# Side-chain requirements of a minibinder against a RidA family protein

The target is a RidA family protein from Phycisphaerae, or possibly one domain of it: MRRTNFDTGTPWEKKVGYSRAVRVGPHVFVTGTLAAGEDGRIVSPDAAEQADYIFQKIRETLQRAGADLEHVVRVRIYLLTLDDSEAVGEVHHRWFGGIRPCTTMLAISDLFTDEGRVEIEVDAVIHE

The starting design is a 64-residue minibinder: GLAALLRMTPEEALSVISRYARSRSEVYDIIYRLMFIARDEGTEEGRRIIKFLKEVRRVLKRRR

The predicted pose of the binder on its target:
Amino acid sequence: MRRTNFDTGTPWEKKVGYSRAVRVGPHVFVTGTLAAGEDGRIVSPDAAEQADYIFQKIRETLQRAGADLEHVVRVRIYLLTLDDSEAVGEVHHRWFGGIRPCTTMLAISDLFTDEGRVEIEVDAVIHE
Amino acid sequence: GLAALLRMTPEEALSVISRYARSRSEVYDIIYRLMFIARDEGTEEGRRIIKFLKEVRRVLKRRR
């Protein structure tokens, strides 16, 4: 199978040695994504708005890899607190209610950001 | 102002913020909105306020 790495050109990608996404054949893996805008800053203090922005970024990344949201089979949602779970779950329903991927949502101790409340990663499988 | 938070303990600040919230979720929302205000100042004091608000958030998380 052919392997392609997709980058956004951030210094962090080169320094740590990771990619925005990796495609191997029909499989696409999108790296944990924060609601960071073009300036690298979190775009909103609101958890639902952060999740919505993240899914927009993930969709764009999937499309660069030749996939789309319909190919997503796995979603992992990392929250700083489960108090955000209902709001983020409603956003997940708006994006994935018709696709119904395997989704995990759980709380973690910290994120690589001061203002981030949500980080999301996805796996996709392109099928015909 | 917002610098007044630095004269409180995290527990005191949490108590004050909680008076303006109807739920635990709203307390988190207020904490994050205050972080954004402090960030927009772009100052060393603003950075100290953000660090303090992270401690307030940590106290709130322990009180589940």
């Amino acid at each position: 199978m052919r392997r392609t790495n997709f980058d956004t050109g951030t210094p962090w990608e080169k320094k740590v040695g990771y990619s925005r996404a990796v495609r191997v054949g029909p499989h696409v893996f999108v790296t944990g994504t924060l609601a960071a805008g073009e300036d690298g800053r979190i775009v909103s203090p609101d958890a639902a708005e952060q999740a919505d922005y993240i899914f927009q970024k993930i969709r764009e990344t999937l499309q660069r890899a030749g996939a789309d949201l319909e190919h997503v089979v796995r979603v992992r949602i990392y929250l700083l607190t489960l108090d955000d779970s209902e709001a983020v779950g409603e956003v997940h329903h708006r994006w994935f209610g018709g696709i119904r991927p395997c989704t995990t949502m759980l709380a973690i101790s910290d994120l690589f950001t001061d203002e981030g409340r949500v980080e999301i990663e996805v796996d996709a499988v392109i099928h015909e | 102002g917002l610098a007044a938070l630095l004269r409180m303990t995290p527990e005191e600040a949490l108590s004050v913020i909680s008076r303006y919230a109807r739920s635990r979720s709203e307390v988190y929302d207020i904490i994050y909105r205050l972080m954004f205000i402090a960030r927009d100042e772009g100052t060393e004091e603003g950075r100290r306020i953000i660090k303090f608000l992270k401690e307030v958030r940590r106290v709130l998380k322990r009180r589940r």

The site on the target comprises a loop running from R41 to P45, a stretch from L80 to A87 that includes the helical residues D83 and D84, and a loop from I108 to R117. It is rich in acidic side chains, and the binder meets it with its third and fourth helices. Nothing here rests on binding measurements, as every structure and effect is predicted.

## The middle of helix 3 and the face of helix 4

Following R33W+F36K+K54E, the complex is predicted to be far less stable than that of the starting design, the initial running best. In that design, binder R33 rests on target P45, F36 lies across target I42 to P45 and E115, and K54 forms a salt bridge with target D114. The mutant has no reliable modelled pose. Placing a charge at an aromatic contact and setting an acid against D114 are both plausible liabilities, but the three substitutions cannot be separated here.

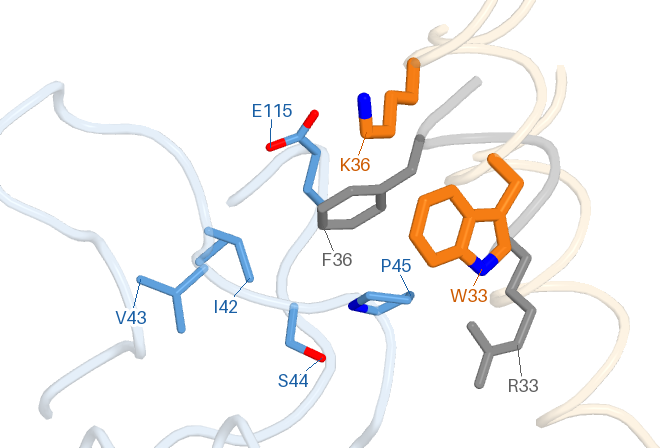
F36K and R33W beside target I42 to P45 and E115, with old side chains in gray, new ones in orange and target residues in blue. Here and below, any dashes link polar atoms that lie close in one sampled model; only those that persist from model to model count as bonds in the text.

Taken alone, R33W gives a mutant predicted to bind far more weakly than the running best. No credible pose emerges, so this substitution could by itself account for the previous result. A rigid indole may not fit where the flexible arginine lies against target P45.

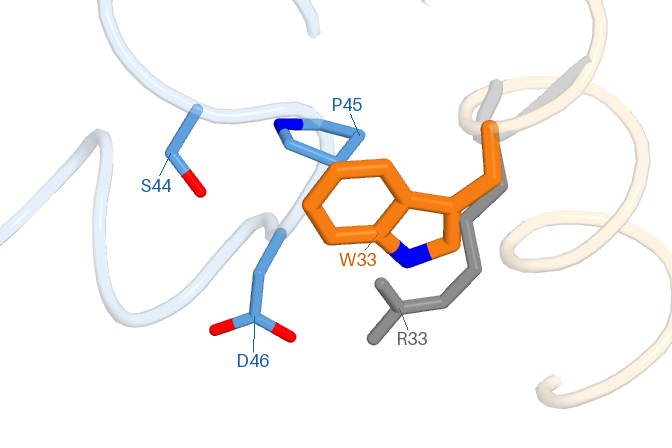
R33W laid onto the earlier design's pose, near target S44, P45 and D46.

The binder bearing R33K+K54I+K61M is predicted to engage the target more tightly than the running best does. K33 keeps the contact with target P45, while I54 trades the salt bridge with target D114 for packing against it. M61 gives up the lysine's hydrogen bonds to the backbone of target L80 and I108 and settles against L80 and S109. Binder Y32 also gains a hydrogen bond to the backbone of target G116. Nonpolar contact may suit helix 4 better than lysines do, although no substitution can be credited individually. All three are carried forward.

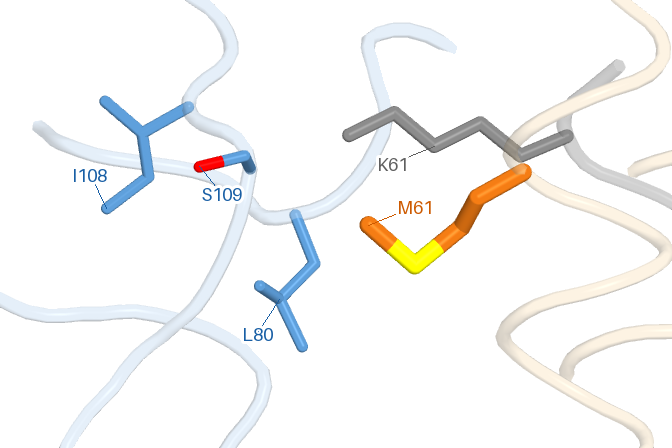
K61M with target L80, I108 and S109.

## The aromatic and charged residues along helix 3

Relative to the running best, R24Y seems to disfavor complex formation in the model. Binder R24 both lies against target D83 and forms a salt bridge with it, whereas the neutral tyrosine only grazes it. New contacts elsewhere, including a salt bridge from binder R57 to target D110, apparently do not make up for the lost charge pair.

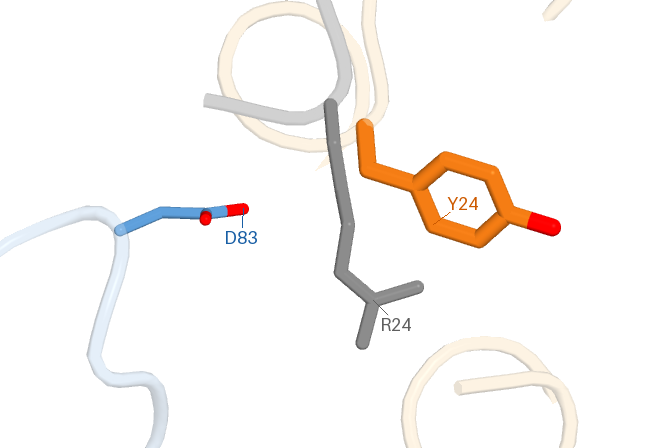
R24Y with target D83.

Engineered into the running best, R24S+F36L+I50L greatly loosens predicted binding. The mutant cannot be placed with confidence. Serine cannot reproduce the salt bridge with target D83, and leucine offers target I42 to P45 less surface than phenylalanine. Binder I50 only brushes target D114 and E115, so the other two substitutions are the likelier causes.

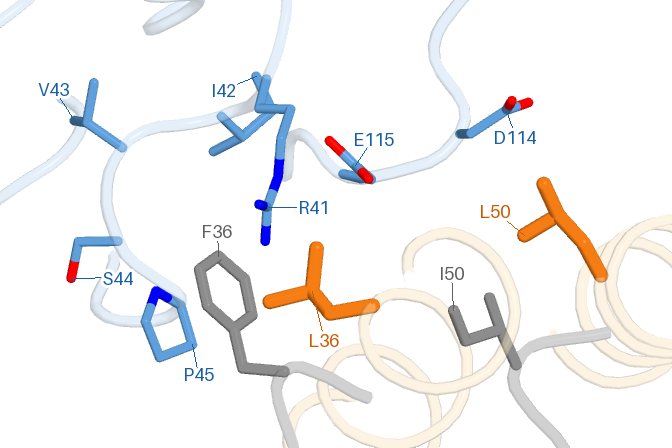
F36L and I50L with target R41 to P45, D114 and E115.

Following Y32E, the modelled complex is much less stable. Binder Y32 joins two target loops, contacting P45 on one and E115, G116 and R117 on the other. With glutamate there is no dependable pose, probably because the broad ring is lost and a negative charge arrives near target E115.

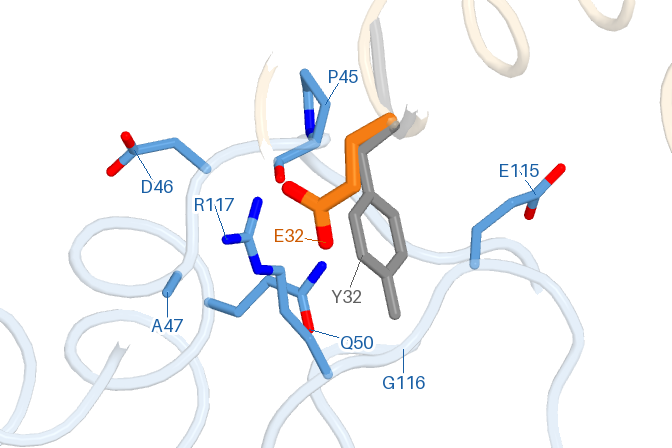
Y32E laid onto the earlier design's pose, among target P45, D46 and E115 to R117.

Set against the running best, the R39Y+I50Y+I54W mutant is expected to bind much more weakly. Its position on the target is unresolved. Binder R39 donates a hydrogen bond to the backbone of target I42 and forms a salt bridge with E115, a combination tyrosine cannot supply. The two larger rings on helix 4 may also crowd target D114.

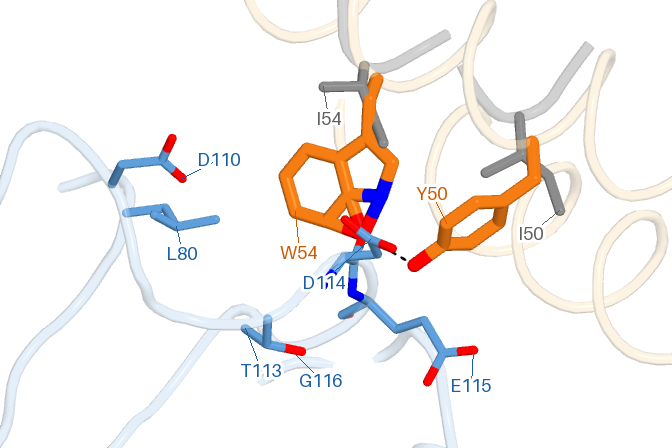
I54W and I50Y with target L80, D110 and T113 to G116.

The binder bearing R24Y+D29V+R39M is predicted to engage the target far less tightly than the running best does. No trustworthy pose is found. The substitutions remove the binder's charged partners for target D83, R117 and E115, respectively. Since R24Y alone costs less, the changes at 29 and 39 probably add to the loss.

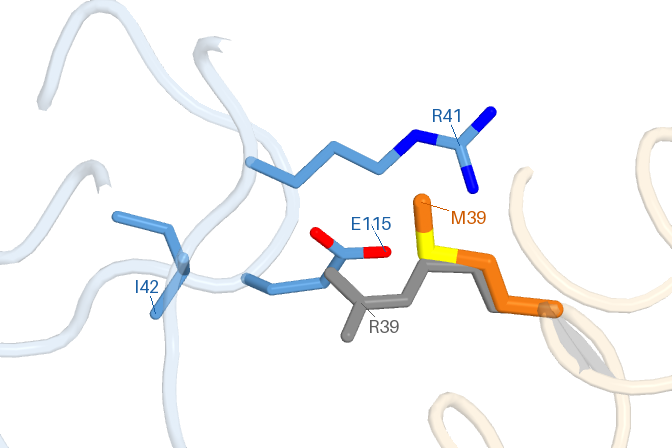
R39M laid onto the earlier design's pose, with target R41, I42 and E115.

## Position 25 and other contacts on both helices

Relative to the running best, S25K seems to favor complex formation in the model. The serine scarcely reaches target D83, but the lysine lies along it and forms a salt bridge with D84, while binder Y32 gains packing against target G116. These gains appear to outweigh the lysine's proximity to the like-charged target R117. S25K is carried forward.

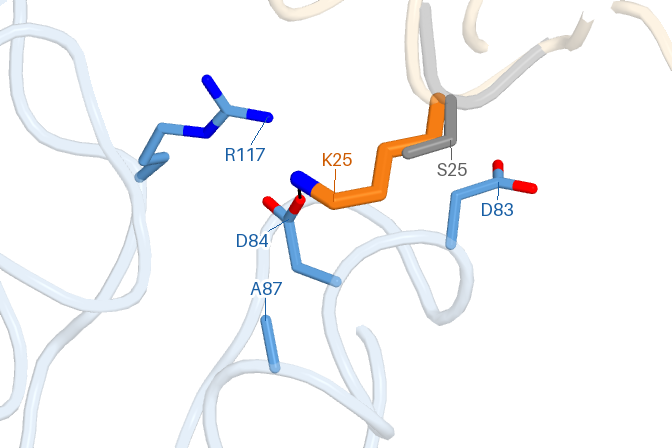
S25K with target D83, D84, A87 and R117.

Engineered into the running best, Y28Q+F36I+I54W sharply weakens predicted binding. The model yields no convincing pose. Binder Y28 rests on target T81 and F36 covers the I42 to P45 loop, so two aromatic contacts are altered as bulk is added beside target D114. Any of these could be responsible.

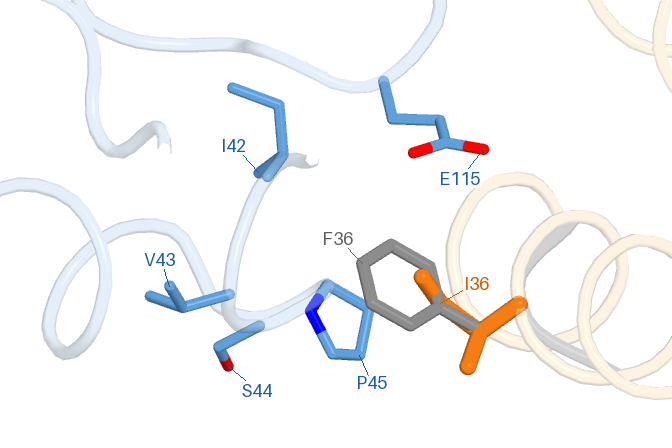
F36I laid onto the earlier design's pose, with target I42 to P45 and E115.

Following K25A, the complex is predicted to be less stable. Alanine still contacts target D83 but cannot form the salt bridge with D84. Together with the serine result, this suggests that the lysine's value lies in its charge and reach.

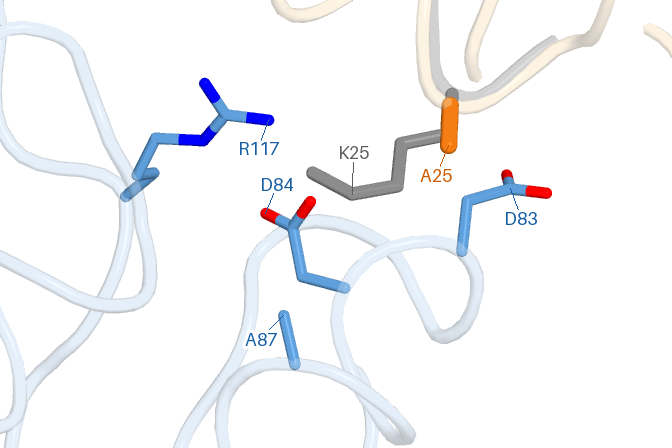
K25A with target D83, D84, A87 and R117.

Compared with the running best, the K25P+K33L+M35N mutant is computed to bind far more weakly. Its pose is too uncertain to interpret. Proline forfeits the salt bridge with target D84 and may distort helix 3, and leucine puts a branched side chain beside target P45. Binder M35 makes only marginal contact with target D114, so contacts say little about its role.

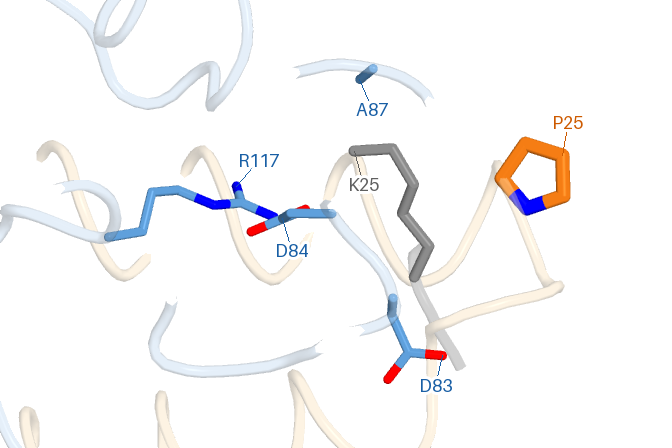
K25P laid onto the earlier design's pose, with target D83, D84, A87 and R117.

The binder bearing K25E+I50L+R57M is expected to engage the target much less tightly than the running best does. It has no well-defined placement. Glutamate at 25 would face the acidic target D83 and D84. Binder R57 lies against target L80 and donates a hydrogen bond to the backbone of D114, which methionine cannot do. Either change could explain the loss.

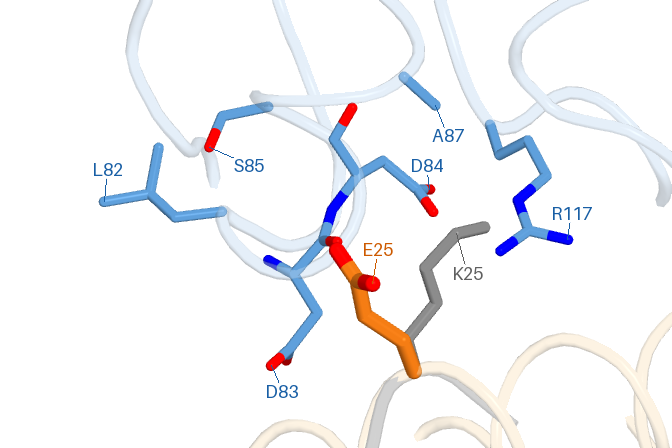
K25E laid onto the earlier design's pose, near target L82 to S85, A87 and R117.

## Position 39 between two target loops

Relative to the running best, D29Q+R39E+I54Y seems to disfavor complex formation strongly in the model. No pose is well supported. Glutamine gives up the salt bridge from binder D29 to target R117. Glutamate at 39 might complement target R41, but it would repel E115 and could not donate a hydrogen bond to the I42 backbone. The share due to I54Y is unknown.

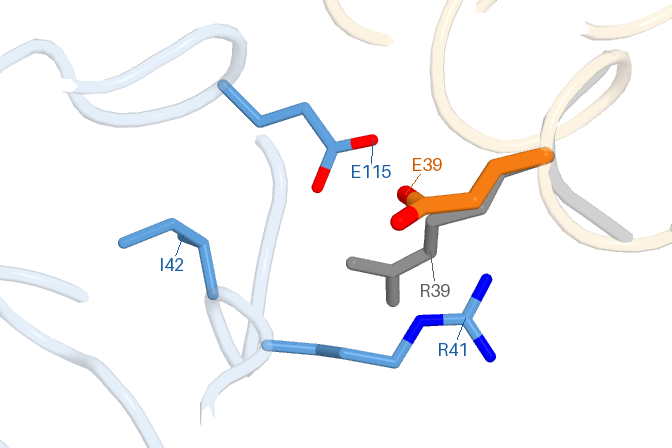
R39E laid onto the earlier design's pose, with target R41, I42 and E115.

Engineered into the running best, D29Q+R39Q+I50T greatly loosens predicted binding. The pose is again undetermined. The glutamines would relieve like-charge pairings with target D84 and R41, but they sacrifice the salt bridges with R117 and E115, which may matter more. Threonine alters only a peripheral contact.

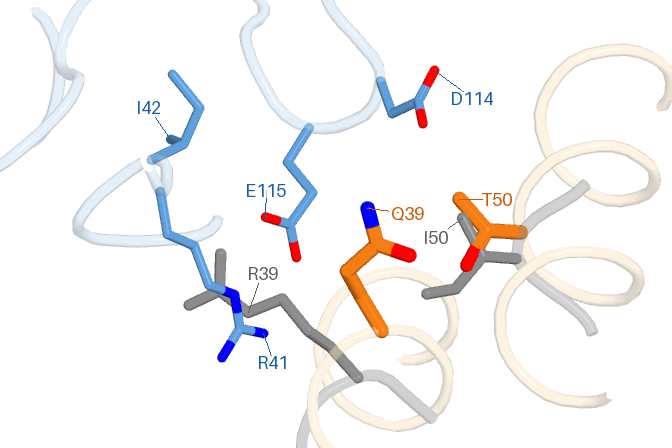
R39Q and I50T with target R41, I42, D114 and E115.

Following R39H, the modelled complex is far less stable. It lacks a reliable pose, and here position 39 is the only change. Histidine is shorter than arginine and mostly neutral, so it probably cannot link the backbone of target I42 to E115. Loss of that link could contribute in every mutant altered at this position.

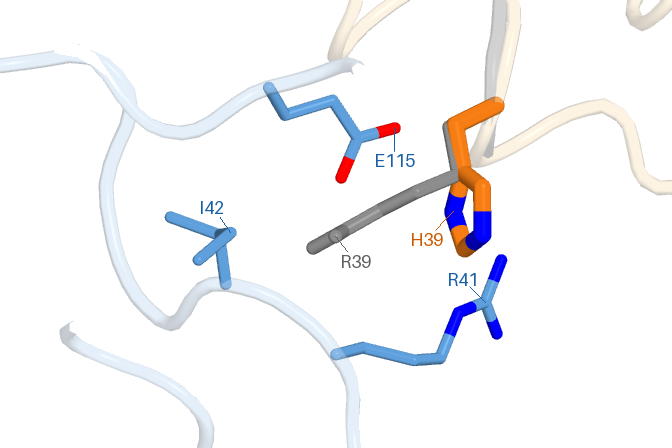
R39H laid onto the earlier design's pose, with target R41, I42 and E115.

Set against the running best, the K25E+R39V+R57Y mutant is predicted to bind much more weakly. No credible arrangement is obtained. It removes the positive side chains that meet target D84, E115 and the D114 backbone. The changes at 25 and 39 are reason enough to expect a loss, so the effect of R57Y remains open.

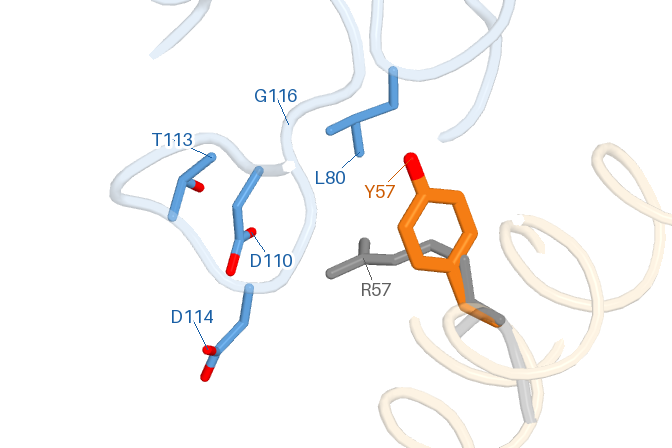
R57Y laid onto the earlier design's pose, with target L80, D110, T113, D114 and G116.

## The resulting interface

The best design overall carries S25K+R33K+K54I+K61M. It is predicted to bind far better than the starting design, and its interface is modelled with confidence.

Its sequence is: GLAALLRMTPEEALSVISRYARSRKEVYDIIYKLMFIARDEGTEEGRRIIKFLIEVRRVLMRRR

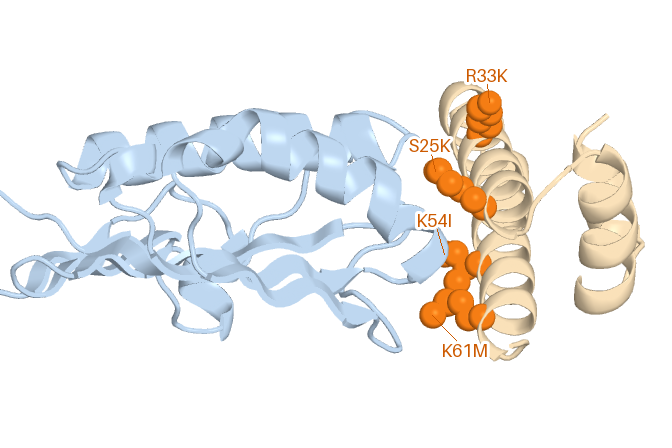
The whole final complex, with the target in pale blue, the binder in pale orange and the side chains that differ from the start as orange spheres.

The predictions favor a helix 3 with long, positive side chains facing the target's acids: R24 at D83, K25 at D84, and R39 at E115 and the I42 backbone. They also favor tyrosine at binder position 32, between target P45 and the E115 to R117 loop. Single substitutions support each of these choices.

Other preferences rest on combined substitutions and are less certain. These are binder F36 over target I42 to P45, Y28 on T81, D29 opposite R117 and a flexible lysine at 33 beside P45. On helix 4, they are nonpolar I54 against target D114, M61 against L80 and S109, and R57 at the D114 backbone.

The predictions argue against tryptophan at binder position 33, glutamate at 32 and removing the positive charge at 24, 25 or 39. More tentatively, they also discourage an acid at 25, a nonaromatic residue at 36 and a large ring at 54.